Substitutions in a minibinder against a MoaD/ThiS family protein

The target is a MoaD/ThiS family protein from Solirubrobacterales.

Target sequence: MIHVRVRLGVGLARLAPAPVVSLDLPDDATVADALASLGAAQPDLAGPLHSALPVVGGEHAHRGRPLASGDEVALLMPISGGT

Starting binder: SREKRAMIRTMRRLAEKYNLDMSEEEIEEVAILFIIHYKESGGDREAFARNFLNALGGYGIEEKDAPKVADEMVKAYESQ

Co-folded model of the target and the binder:
Amino acid sequence: MIHVRVRLGVGLARLAPAPVVSLDLPDDATVADALASLGAAQPDLAGPLHSALPVVGGEHAHRGRPLASGDEVALLMPISGGT
Amino acid sequence: SREKRAMIRTMRRLAEKYNLDMSEEEIEEVAILFIIHYKESGGDREAFARNFLNALGGYGIEEKDAPKVADEMVKAYESQ
């Protein structure tokens, strides 16, 4: 298992009980796996997570990016304000 | 990184200048988003402006201030 923290940006944090969520993931987990685990645990985030911008180390992280234990993924607010 | 820290300082100054009610966490998020959108736009100024102005709106920065904030962040970034 690897231990990953997800830090929710302001827009997503409104939908969650805490701004940082700790996840235990398989050793071969990717950013996509972290988002799927988070959405399963917190259903109010599942929809918005499709539009979130993942950031690791200050850089845009592709959803296929492998994660390592101790990584922090920031999920920053996308647009999608309304139509 | 030095570029991230510089943009955090810039955004903090602009939050004071425009009386924006932003936490240090929000200031850092905006600085990160600026750098990502600026670099990924690849010189497409319309795409950058659309993406970054939408991001600023997500932090409660109103339309009267957001273009000014974006312009000053570009000026600060390009002067480094």

All structures and binding outcomes here are computed predictions, and none has been measured in an experiment.

The first trial makes E26M in the second helix of the starting binder, and it is expected to help. The glutamate lies against the target's V10, and methionine keeps that contact. Valine offers nothing to a charged group, so a flexible, nonpolar side chain is probably the more suitable neighbor. This variant becomes the reference, the best design so far, on which the next trial is built and against which it is judged.

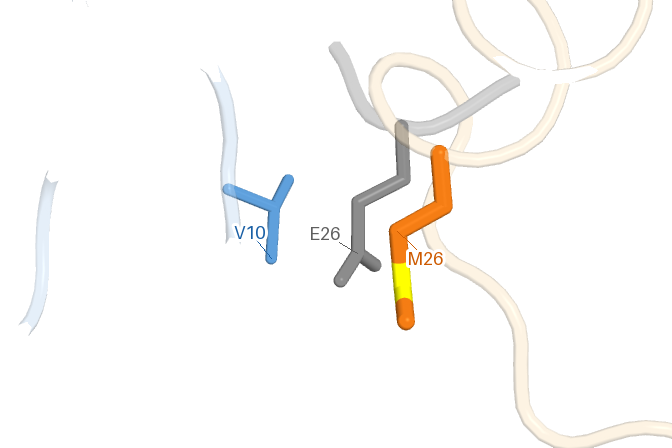
E26M beside the target's V10, with the old side chain in gray, the new one in orange and target residues in blue. In every panel, a dashed line is a polar contact in that particular model; some don't hold up in repeat predictions, and the text doesn't count them.

The second trial, H37F in the same helix, is also expected to help. Neither the histidine nor the phenylalanine touches the target steadily at this stage, so the contacts do not explain the gain. A more hydrophobic ring may simply settle better among its neighbors. F37 joins the reference.

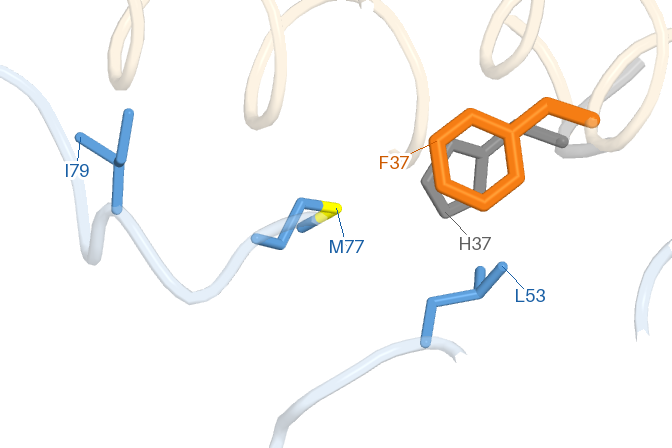
H37F with the target's L53, M77 and I79.

Trial 3 makes A55V in the binder's third helix and is expected to help as well. Alanine has no lasting contact with the target, whereas valine, with two more carbons, reaches the target's M77. Burying a little more nonpolar surface against that methionine is the likely benefit, and the substitution is kept.

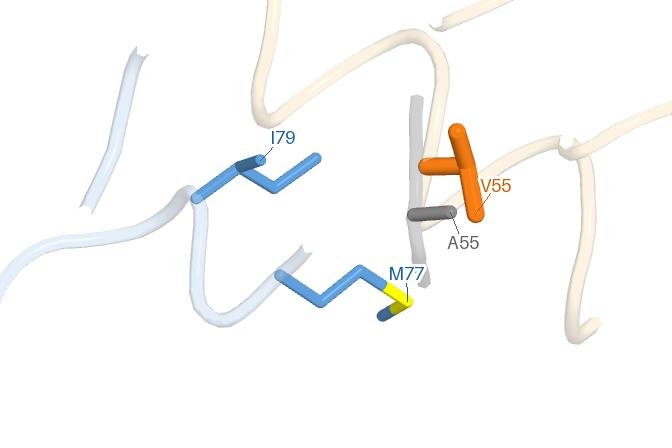
A55V with the target's M77 and I79.

Trial 4 combines E25Q/F37T/E40Q in the second helix, and the set is expected to hurt badly. Q25 stays against the target's V10 and adds a hydrogen bond to the backbone of its L8. Position 37 trades a slight contact with the target's M77 for an equally slight one with I79. At position 40, the glutamate's hydrogen bond to the target's H60 disappears, and glutamine only grazes the ring. The binder's L33 also loses the target's M77, and its Y59 loses I79. These losses plausibly outweigh the new bond, though the trial cannot assign blame to one substitution. The reference is unchanged.

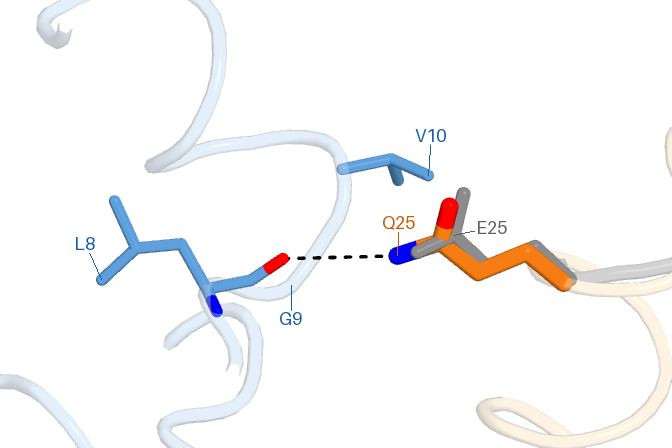
E25Q with the target's L8, G9 and V10.

In trial 5, E29Q in the second helix is expected to hurt severely. The glutamate nestles against the target's G9, V10 and L76 and hydrogen bonds to the backbone of V10. With glutamine, the binder can no longer be placed on the target with confidence. The two side chains are nearly the same shape, which suggests that the carboxylate itself matters, perhaps as a stronger acceptor for a backbone NH. E29 stays.

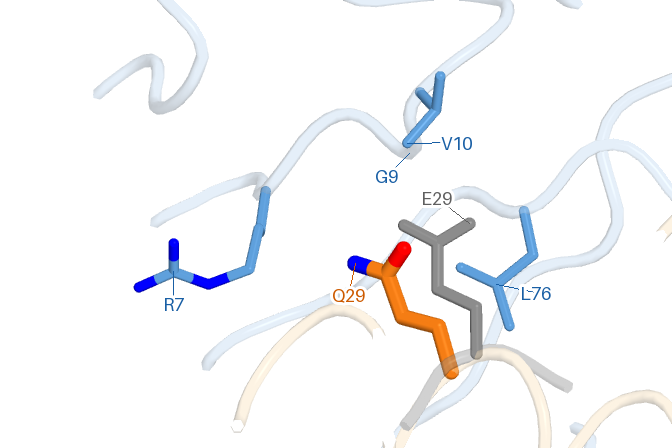
E29Q with the target's R7, G9, V10 and L76.

Trial 6 tries N54Q in the third helix, which is expected to hurt. Asparagine makes no steady target contact, while the longer glutamine reaches the target's I79. An added contact need not be a favorable one, and bringing a polar amide up to an isoleucine may cost more than it returns. The reference keeps N54.

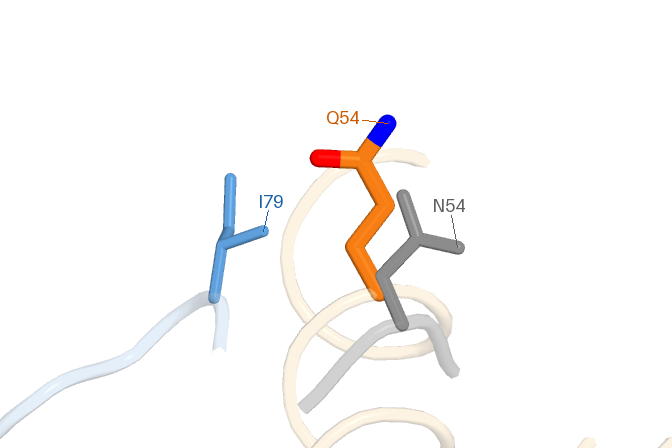
N54Q with the target's I79.

Trial 7 makes I36T in the second helix, and it is expected to hurt a great deal. Isoleucine rests on the target's L53 and H60, but threonine touches only H60. Both side chains are branched near the backbone, so the likely trouble is that threonine is shorter and puts a hydroxyl where nonpolar bulk is needed. I36 is retained.

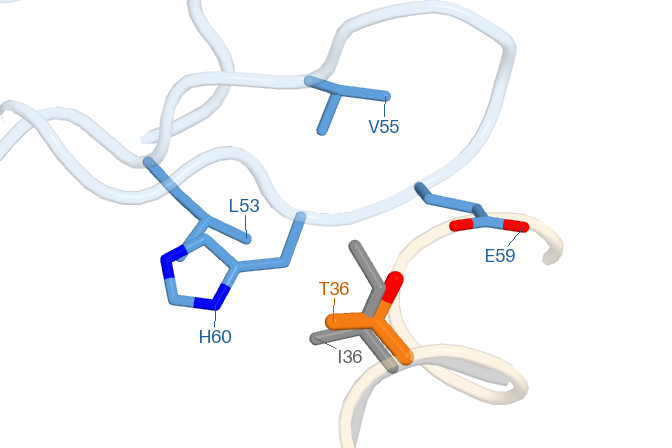
I36T with the target's L53, V55, E59 and H60.

Trial 8 pairs two substitutions in the first helix with one in the second, K4R/R5E/E25Q, and together they are expected to help. R4 brushes the target's G57 and G58, where lysine had no steady contact, and position 5 has none before or after. Q25 again lies on the target's V10 and bonds to the backbone of L8, which its amide can do as either donor or acceptor. The credit cannot be divided among the three, but the result suggests that the damage in trial 4 came from F37T, E40Q or both. All three substitutions enter the reference.

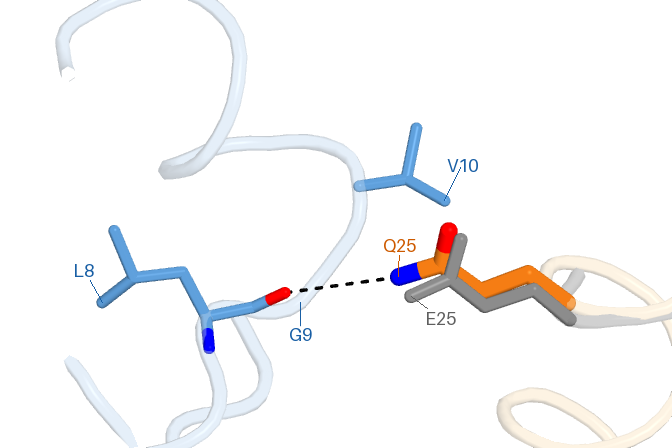
E25Q with the target's L8, G9 and V10.

With E29I in trial 9, the substitution is expected to hurt heavily. No reliable binding arrangement emerges, so there are no new contacts to read. Isoleucine might seem a match for the target's V10 and L76, but its side chain cannot replace the glutamate's hydrogen bond to the V10 backbone. As with glutamine, losing the carboxylate is the probable cause, and the reference stands.

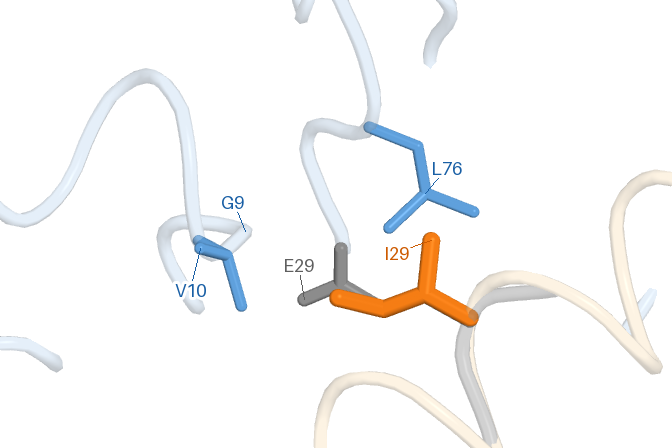
E29I, with the variant laid onto the earlier design's pose, beside the target's G9, V10 and L76.

Trial 10 brings in E3T/A15V/D21N/L33I, a combination expected to help. Positions 3 and 15 in the first helix and 21 in the following loop have no steady contact with the target in either form. In the second helix, I33 covers the target's L76 and M77 just as leucine did. The binder's Q25 loses its bond to the target's L8, so that bond appears dispensable. The gain could come from a subtly better fit or from changes within the binder, but the contacts do not settle it. All four are carried forward.

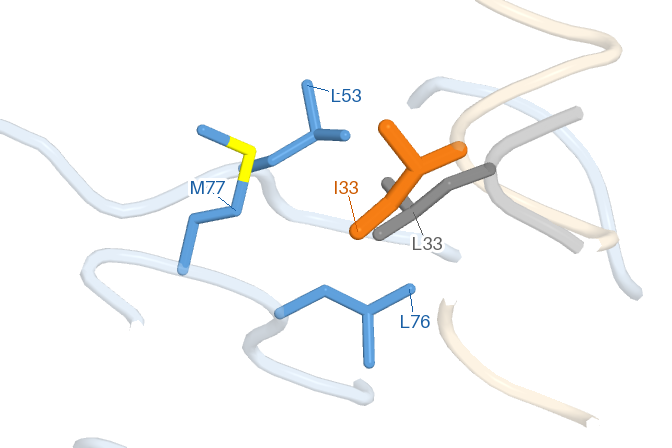
L33I with the target's L53, L76 and M77.

Trial 11 is E40T, and it is expected to hurt sharply. Glutamate both leans on the target's H60 and hydrogen bonds to it, while threonine has no steady contact at all. Threonine is probably too short to reach the ring, and it lacks the carboxylate that pairs well with a histidine NH. This single substitution also makes E40Q a stronger suspect in trial 4, without proving the case. E40 remains.

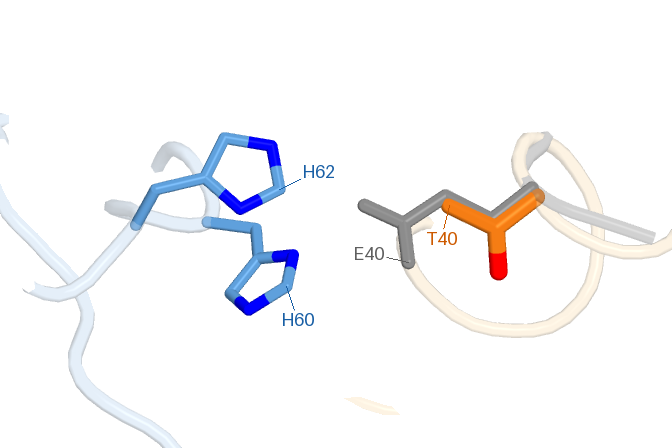
E40T with the target's H60 and H62.

In trial 12, Y59F in the third helix is expected to hurt. Both rings sit against the target's I79, so the contacts leave the loss unexplained. The only chemical difference is the tyrosine hydroxyl, which may be useful toward water or within the binder. The reference keeps its tyrosine.

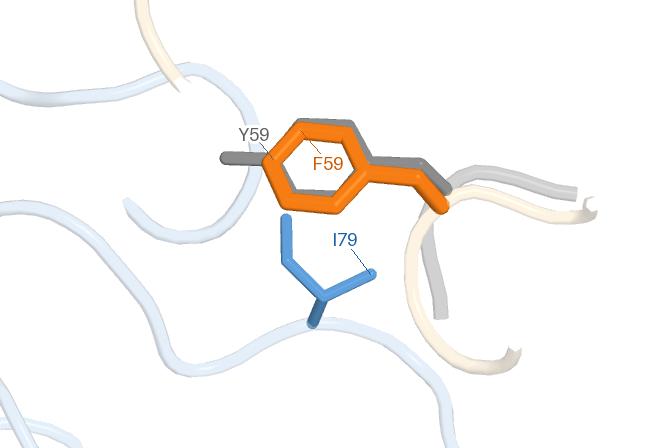
Y59F with the target's I79.

Trial 13, R4A in the first helix, is expected to make little difference. Arginine only skims the target's G58, and alanine gives up that touch. The position seems peripheral, which makes K4R an unlikely main source of the gain in trial 8. With no advantage to the change, R4 stays.

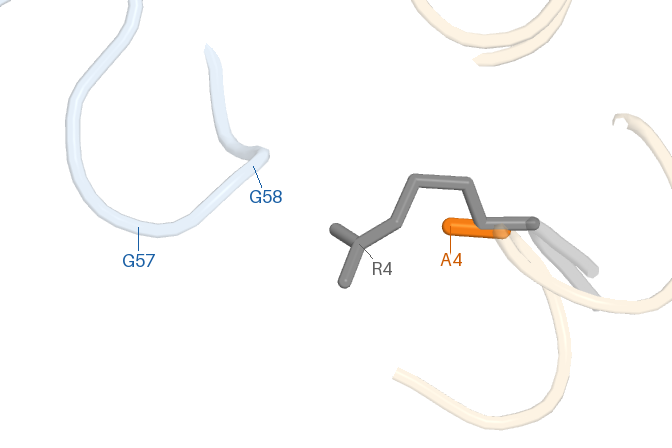
R4A with the target's G57 and G58.

Trial 14 makes Y59R, which is expected to hurt. Arginine gives up the tyrosine's packing on the target's I79 and instead hydrogen bonds to the backbone of M77 and P78. The binder's I33, F37 and V55 all gain contact with the target's P78, while F37 loses M77, suggesting a local rearrangement. The new contacts apparently do not repay what is lost. Taken with Y59F, this points to a preference for both the ring and the hydroxyl of tyrosine, which is retained.

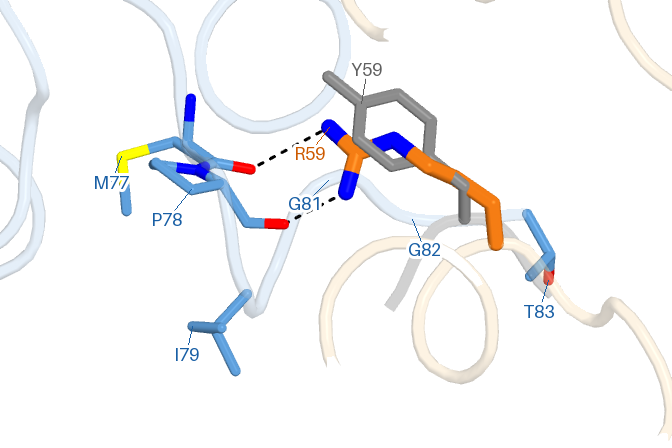
Y59R with the target's M77, P78, I79, G81, G82 and T83.

For trial 15 the substitution is E29K, expected to hurt greatly. The binder's position on the target again becomes uncertain. Lysine has the length to reach the target's G9 and V10, but it reverses the charge and cannot accept a hydrogen bond from a backbone NH. Amide, hydrocarbon and amine all share this outcome, consistent with a specific need for the carboxylate. The reference keeps E29.

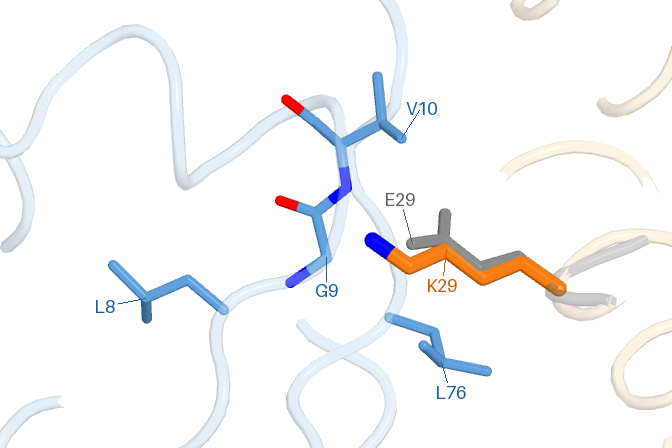
E29K, with the variant laid onto the earlier design's pose, beside the target's L8, G9, V10 and L76.

Trial 16 changes the second helix with I32L/F37N/E40R and is expected to hurt substantially. I32 fits against the target's V55 and L76, whereas leucine makes only glancing contact with G58 and L76. N37 loses the phenylalanine's contact with the target's M77. R40 loses the hydrogen bond to the target's H60 and merely brushes that residue and L53. Elsewhere, the binder's Q25 regains its bond to the target's L8 backbone, and Y59 picks up the target's V10. Weakening three contact points together probably accounts for the result, although their shares are unknown. None of these substitutions is kept.

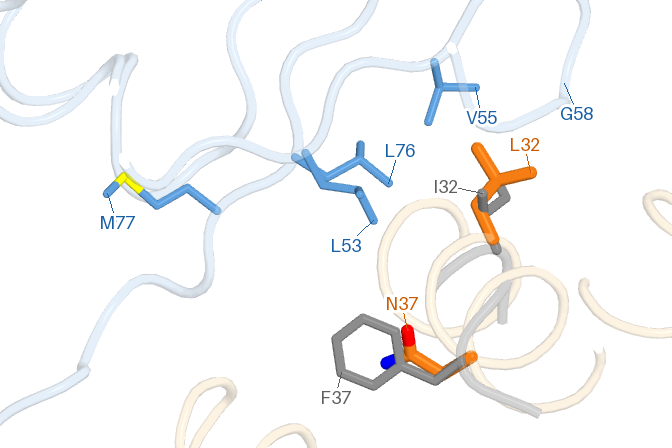
I32L and F37N with the target's L53, V55, G58, L76 and M77.

The best design overall is the reference from trial 10, carrying E3T/K4R/R5E/A15V/D21N/E25Q/E26M/L33I/H37F/A55V. It is predicted to bind far better than the starting design, and its modelled interface is a confident one.

Final binder: SRTREAMIRTMRRLVEKYNLNMSEQMIEEVAIIFIIFYKESGGDREAFARNFLNVLGGYGIEEKDAPKVADEMVKAYESQ

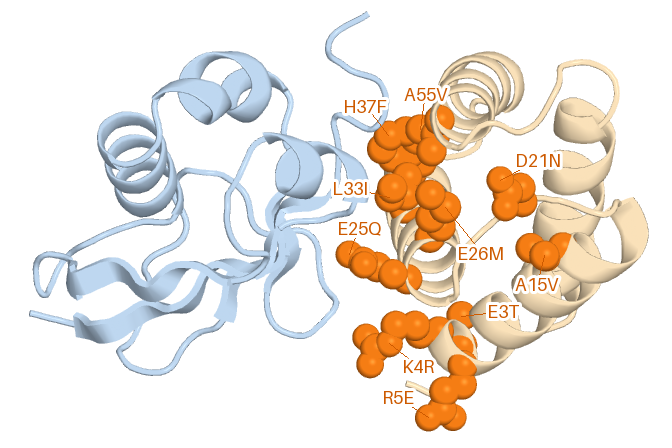
The whole final complex, with the target in pale blue, the binder in pale orange and side chains that differ from the start as orange spheres.

The predictions favor a binder that covers this target's hydrophobic surface with nonpolar side chains, anchored by two glutamates in the second helix. The binder's E29 bonds to the backbone of the target's V10 while packing on G9, V10 and L76, and its E40 bonds to the target's H60. Every variant that replaces either one is expected to bind much more weakly.

Around those anchors, the favored binder has M26 and Q25 on the target's V10, I32 on the target's V55 and L76, and I33 on L76 and M77. Position 33 also accepts leucine. Position 36, beside the target's H60, prefers isoleucine to the smaller, polar threonine. The binder's F37 and V55 supply hydrophobic bulk against the target's M77, and its Y59 lies on I79, where tyrosine does better than phenylalanine or arginine. The binder's K39 forms a salt bridge with the target's E59, though no trial tests its value.

The predictions argue against removing either carboxylate, even for a similar amide, and against lengthening N54 to glutamine. Small polar residues at position 37 also look unpromising, though they appear only alongside other substitutions. Above all, the predictions do not favor trading established packing or an anchoring bond for extra hydrogen bonds at the edge of the site.